The target is an RHS repeat domain-containing protein from Gammaproteobacteria, possibly just one domain of it.

Target sequence: AFGRIVAVDYQVHRAKGPEPFEWVTEQTVVAYAYDDLGRLVSATNAVGESEVYRYDDQHVILERQLAGGASFFWAWERAGKAARCIRHWASFSQMDTQYAWDDNGRVTVHNAD

Starting minibinder: SPIRLKIRDSGGDSEYVKIMKEITEIINKIGERDEDKAKELIEELKTLTASEWAEFLEELKKL

The predicted pose of the binder on its target:
Amino acid sequence: AFGRIVAVDYQVHRAKGPEPFEWVTEQTVVAYAYDDLGRLVSATNAVGESEVYRYDDQHVILERQLAGGASFFWAWERAGKAARCIRHWASFSQMDTQYAWDDNGRVTVHNAD
Amino acid sequence: SPIRLKIRDSGGDSEYVKIMKEITEIINKIGERDEDKAKELIEELKTLTASEWAEFLEELKKL
């Protein structure tokens, strides 16, 4: 099983290190940050460009902000104990998908992009 | 000299990072046979944002 990733490092084997075998971190290529509830809130690359994630109190994703500030958004409705997506759209394009759910859980998709 | 990508983790499991785990595994496997190619791929990876990783992974699978 995989754990929660906090970073990925680019490592090189040190040819002249004081130990017979030594991996040295040359650069961190991605860093992840998490909130107090253990949910991923950002992923940052080696040049400082980040994507940021925002959630509601029910732990469903509300926003994925891309490097540069444009975002994807989600809206949800409850169906019992579960959430089901009713709209997924972007702040930067005509992408805007709406989902209508009936009482039997069947979905109709209306795509404006 | 030998190179690799090393994942630092703290336990648990997260779907949001699965793509990066796959990228790491493929690049490390390539590096077992072709260190120069692995270095090229790591240099490319350094400047990709998370939104670009899925496409990068699909290109890696073709190698």
């Amino acid at each position: 099983a995989f754990g929660r990733i906090v970073a990925v490092d680019y490592q090189v084997h040190r040819a002249k290190g004081p130990e017979p075998f030594e991996w040295v971190t040359e650069q961190t290529v991605v860093a992840y940050a998490y909130d107090d509830l253990g949910r991923l809130v950002s992923a940052t690359n080696a040049v400082g460009e980040s994507e940021v994630y925002r959630y509601d109190d029910q732990h469903v994703i509300l926003e994925r902000q891309l490097a540069g500030g444009a975002s994807f958004f989600w809206a949800w409705e409850r169906a019992g104990k579960a959430a089901r997506c009713i709209r997924h759209w972007a702040s930067f394009s005509q992408m805007d998908t709406q989902y209508a759910w009936d009482d039997n859980g069947r979905v109709t998709v209306h795509n404006a992009d | 000299s030998p190179i690799r990508l090393k994942i630092r983790d703290s336990g648990g499991d997260s779907e949001y990072v699965k793509i990066m785990k796959e990228i790491t595994e493929i690049i490390n496997k390539i590096g077992e046979r072709d260190e120069d190619k692995a270095k090229e791929l790591i240099e490319e990876l350094k400047t990709l944002t998370a939104s670009e990783w899925a496409e990068f992974l699909e290109e890696l699978k073709k190698l």

All structures and outcomes here are computed predictions, and none has been tested in the lab.

## V17I in the first helix

The binder substitution V17I leaves predicted affinity essentially flat. Valine here rests against the target's I5 and Y32, while isoleucine, one carbon larger, keeps only the contact with I5. Both are branched and hydrophobic, which probably makes them similarly suited to this patch. The starting design remains the parent sequence, the one on which the next variant is built.

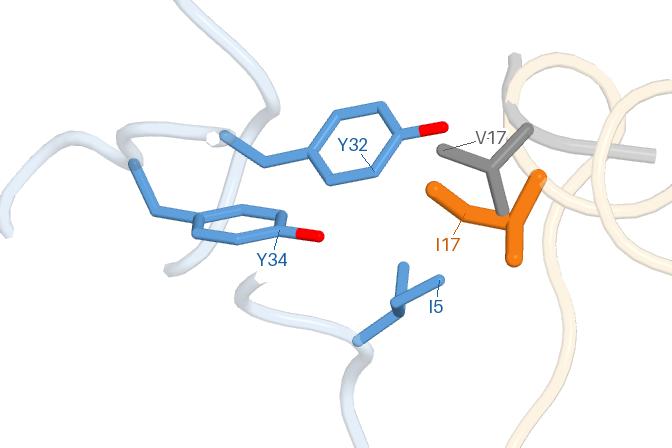
V17I near target I5, Y32 and Y34, with the old side chain in gray, the new one in orange and target residues in blue. The close-ups each come from a single predicted structure, whose polar contacts are dashed; only those that persist from model to model count as bonds in the text.

## Y16R in the first helix

For Y16R, the predicted call is little change in binding. The binder's tyrosine lies against target L40. Arginine instead forms a salt bridge with target E51 and a hydrogen bond to target Y53, but it also brings its positive charge close to target R64. Repulsion and the lost hydrophobic contact may cancel what the polar interactions offer. The parent sequence keeps Y16.

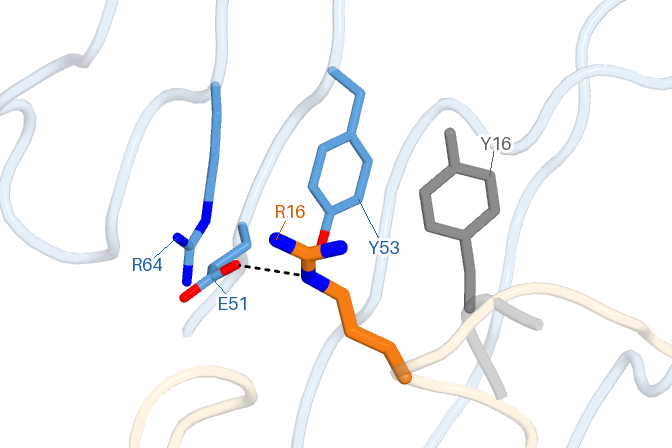
Y16R with target E51, Y53 and R64, the old binder overlaid on the new pose.

## L5W in the strand

Should L5W be made, recognition of the target is predicted to deteriorate. L5 belongs to the binder strand that pairs with a target strand, and its side chain nestles against target V8 and Y10. With tryptophan, no reliable bound arrangement emerges. The large, rigid ring is still hydrophobic, but it may not fit a space that suits leucine. L5 stays.

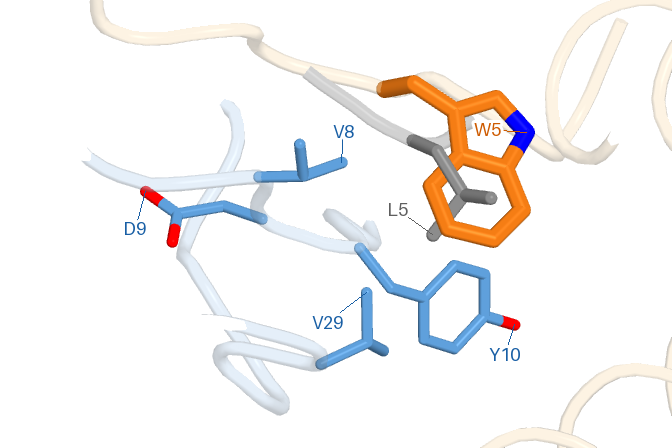
L5W beside target V8, D9, Y10 and V29.

## P2K near the N-terminus

P2K leaves modelled affinity about level. The binder's proline touches target H13 and makes a backbone hydrogen bond with it. Lysine keeps the bond but gives up the side-chain contact, and elsewhere binder I3 and Y16 lose touch with target V12 and L40, respectively. These losses cost little, which suggests that the proline ring is dispensable. The substitution is not carried forward.

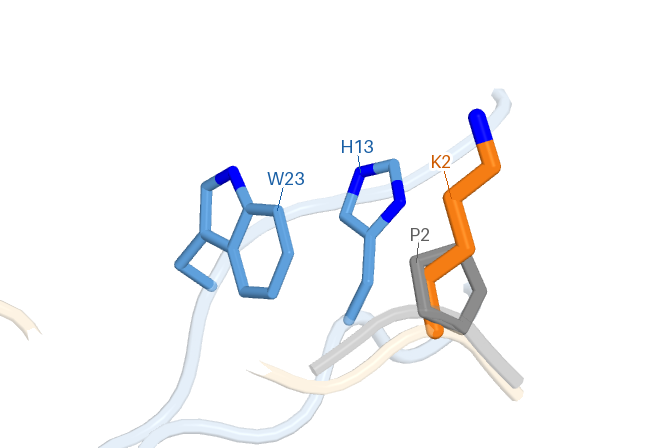
P2K alongside target H13 and W23.

## I42A in the second helix

With I42A, the prediction is reduced binding. Binder I42 leans on target Y10, the same aromatic residue that binder I3 and L5 contact. The alanine variant cannot be placed on the target with confidence. Trimming the side chain to a methyl group plausibly leaves a gap in this hydrophobic cluster, so the parent sequence retains isoleucine.

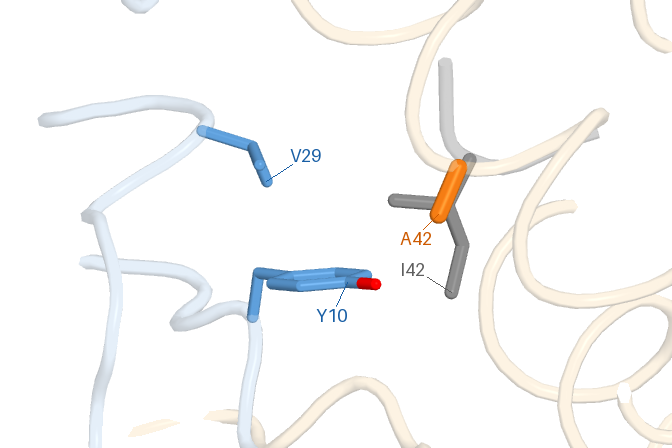
I42A near target Y10 and V29.

## D13M in the loop after the strand

If D13M is made, target recognition is expected to weaken. Binder D13 only grazes target G3, and the methionine variant has no dependable pose, so the contacts do not explain the result. Aspartate often helps shape a turn, and one possibility is that it does so here. D13 is kept.

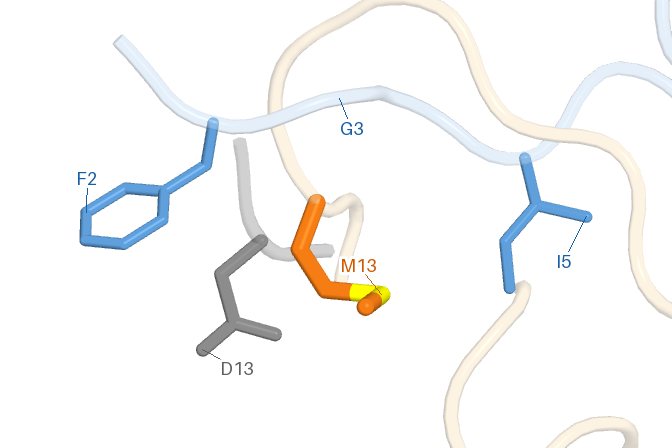
D13M with target F2, G3 and I5.

## D9Y just past the strand

D9Y sends predicted affinity down. The binder's D9 sits against target G3 and R4, where a small, negative side chain is a reasonable neighbor for arginine, although no salt bridge appears. With tyrosine, the binder's position becomes uncertain. Added bulk or lost charge could be responsible, and this variant cannot separate them. The parent sequence is unchanged.

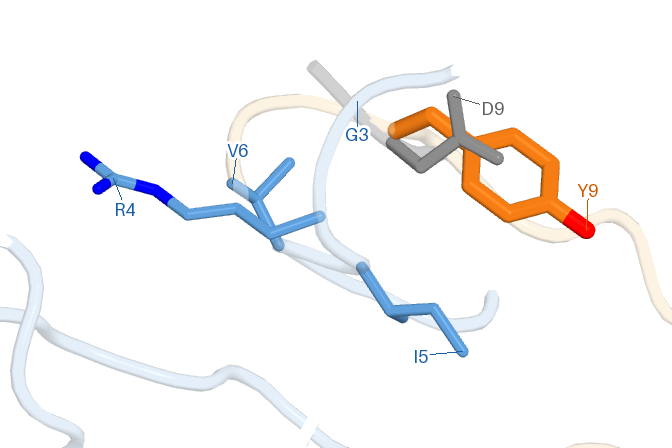
D9Y next to target G3, R4, I5 and V6.

## L5D in the strand

The computed verdict on L5D is sharply reduced binding. In place of the binder leucine's contacts with target V8 and Y10, there is no convincing pose at all. Burying a charge among nonpolar groups is costly, and aspartate is also a poor strand former. Together with L5W, this suggests that the position needs a hydrophobic side chain of moderate size. Leucine remains.

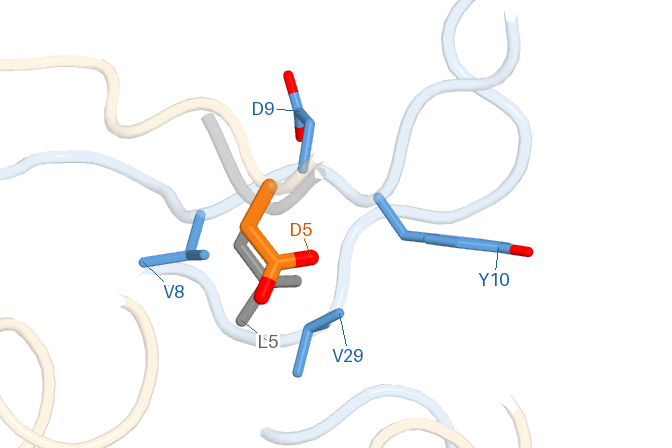
L5D beside target V8, D9, Y10 and V29.

## S14N before the first helix

Should S14N be made, recognition of the target is predicted to improve greatly. The binder's serine has no consistent contact with the target, whereas asparagine reaches target L40. Nearby, the backbone of binder Y16 gains a hydrogen bond to target Y32, while binder G11 loses its backbone bond with target R4.

Asparagine is not an obvious partner for leucine, so the benefit may come partly from a resettling of the loop and the start of the helix. This variant becomes the parent sequence.

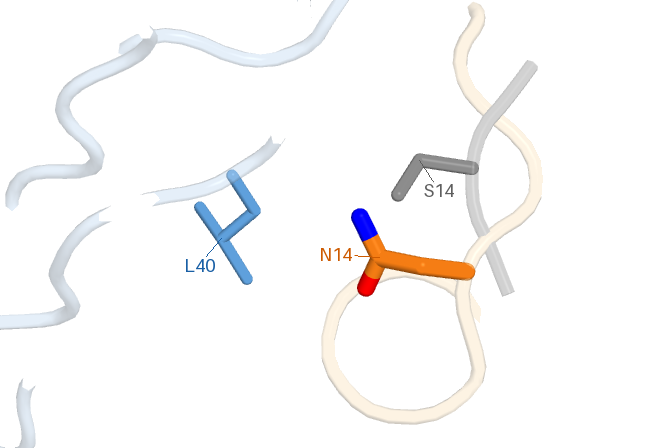
S14N and target L40.

## G12H in the loop

G12H brings a steep drop in predicted affinity. In the current parent sequence, binder G12 just brushes target G3 and R4. Histidine makes a backbone hydrogen bond with target G3, so the contacts alone do not account for the decline. Glycine can adopt backbone angles that strain other residues, and the loop may depend on that freedom. G12 stays.

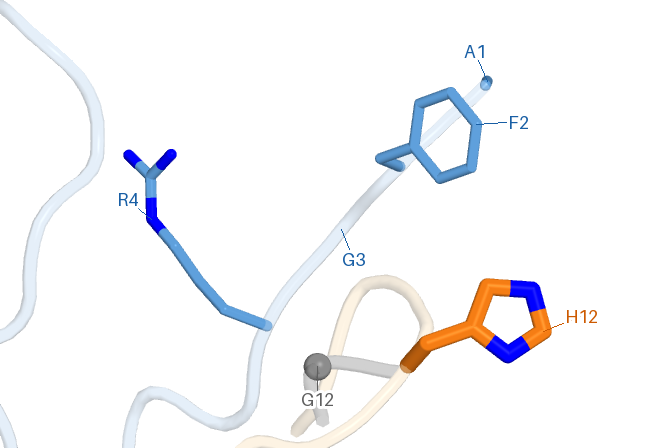
G12H near target A1, F2, G3 and R4.

## S10G in the loop

For S10G, the predicted call is enhanced binding. Binder S10 makes a backbone hydrogen bond with target R4, while glycine only skims target G3, R4 and I5. The contacts offer no clear reason for the gain. Removing the side chain may let the loop take a more comfortable shape against the target. S10G joins S14N in the parent sequence.

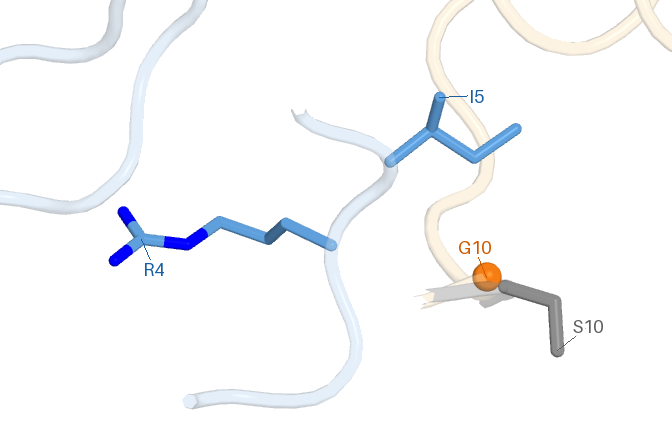
S10G with target R4 and I5.

## T49A before the third helix

If T49A is made, target recognition is expected to deteriorate severely. In the parent sequence, binder T49 contacts target E49 and E51 and hydrogen bonds to E51. Alanine makes only glancing contact with target N45, E49 and A67, and binder S51 also loses a hydrogen bond to target E51. The threonine hydroxyl probably helps organize a small polar network around that glutamate, something a methyl group cannot do. T49 is retained.

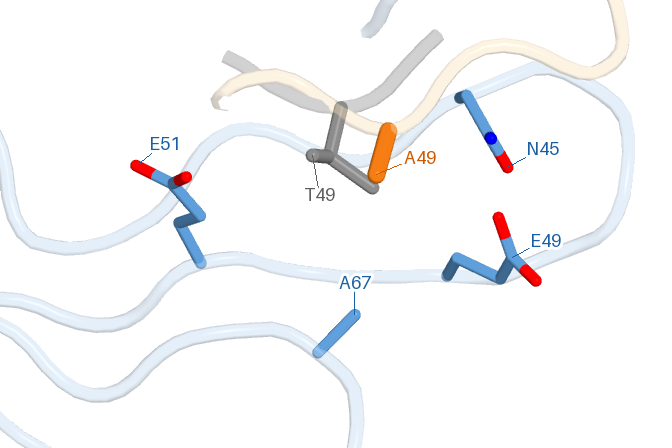
T49A among target N45, E49, E51 and A67.

## K6R in the strand

K6R leaves computed affinity roughly where it was. Lysine and arginine at this binder position both make a backbone hydrogen bond with target D9 and lie against target Q11. Elsewhere, binder K21 loses contact with target I5, at little apparent cost. Either long, positive side chain seems to serve, and the parent sequence keeps lysine.

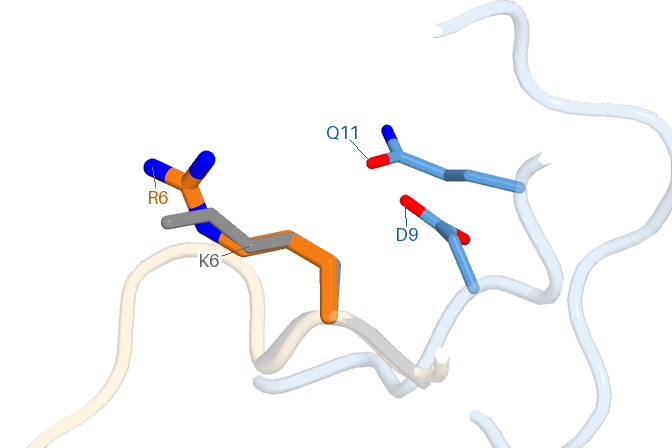
K6R alongside target D9 and Q11.

## G11Y in the loop

With G11Y, the prediction is stronger binding. Binder G11 offers only a backbone hydrogen bond with target I5. Tyrosine keeps it, adds a backbone bond with target G3 and a hydrogen bond to target R4, and lies across target F2, G3 and R4.

The neighbors shift as well. Binder I7 gains contact with target V8, binder R8 loses its backbone bond with target V6, and binder D9 loses both its backbone bond with target I5 and its contact with target V6. The broad surface covered by the ring seems to outweigh those losses, and G11Y enters the parent sequence.

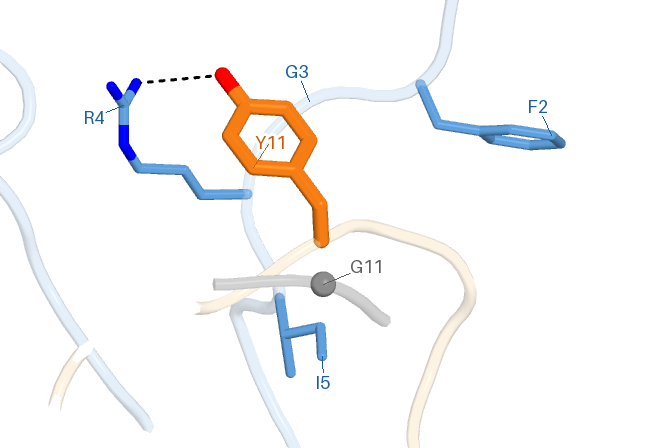
G11Y with target F2, G3, R4 and I5.

## Y11Q in the loop

Should Y11Q be made, recognition of the target is predicted to decline. Glutamine preserves the binder's backbone bonds with target G3 and I5, but loses the tyrosine's packing against target F2, G3 and R4 and its hydrogen bond to R4. Binder I7 also loses contact with target V8. Since the backbone bonds survive, the tyrosine side chain itself is the likely source of the advantage. Y11 stays.

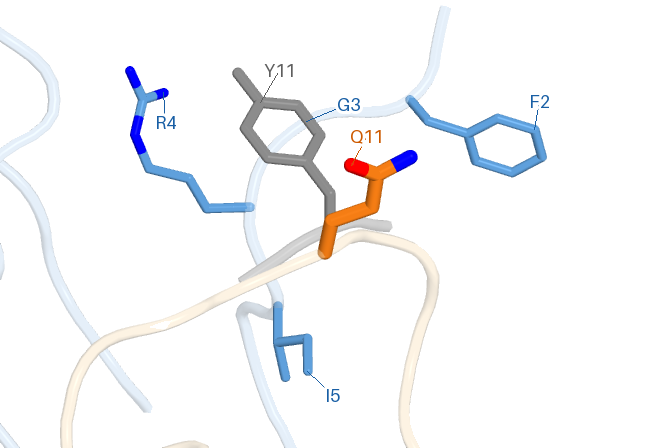
Y11Q with target F2, G3, R4 and I5.

## G10W in the loop

G10W pushes predicted affinity far down. Where the binder's glycine lightly touches target G3, R4 and I5, tryptophan presses against target R4, I5 and V6, and binder I7 loses contact with target V8. The extra contact may come at the price of a distorted loop. Glycine outperforms both serine and tryptophan here, consistent with a need for minimal bulk or a flexible backbone, and it is kept.

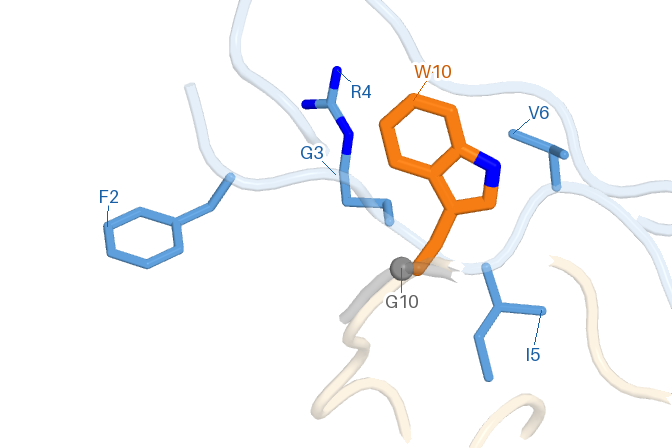
G10W near target F2, G3, R4, I5 and V6.

## What this target wants

The best design carries S10G, G11Y and S14N. Its predicted binding is far better than that of the starting design, and its interface is modelled with confidence.

Final minibinder: SPIRLKIRDGYGDNEYVKIMKEITEIINKIGERDEDKAKELIEELKTLTASEWAEFLEELKKL

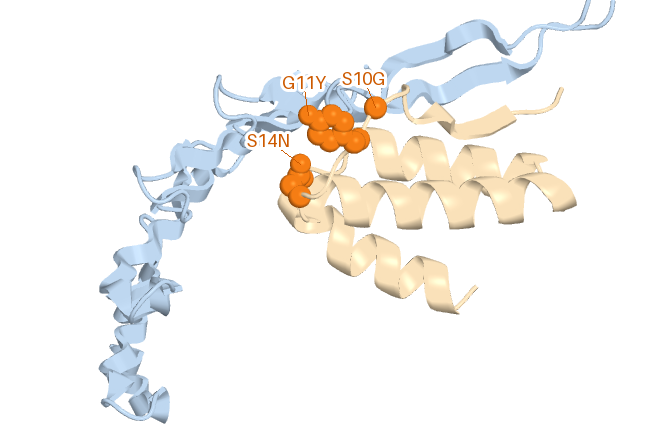
The final complex, with the target in pale blue, the binder in pale orange and the side chains that differ from the start as orange spheres.

The predictions favor a binder that pairs a strand with the target, using the backbone of binder P2, R4, K6 and R8 to bond with target H13, Q11, D9 and A7. Hydrophobic side chains back up this pairing, with binder I3, L5 and I42 gathered around target Y10. Position 5 does best with leucine, rather than a bulky ring or a charge, and position 42 needs more than alanine. Binder M20 and W53 cover target V30, though neither is varied here.

In the loop after the strand, the predictions favor glycine at binder positions 10 and 12, tyrosine at 11 to cover target F2 through R4, and asparagine at 14 beside target L40. Aspartate is preferred to the larger, uncharged replacements tried at 9 and 13. Around target E51, the favored partners are the small hydroxyl-bearing side chains of binder T49 and S51, and losing the threonine is especially costly.

Binder positions 2, 6, 16 and 17 tolerate the substitutions tried, with no clear predicted gain. The changes to avoid are those that disturb the hydrophobic cluster, strip the hydroxyl from position 49 or add bulk at 10 and 12, even when the new residue makes fresh contact with the target.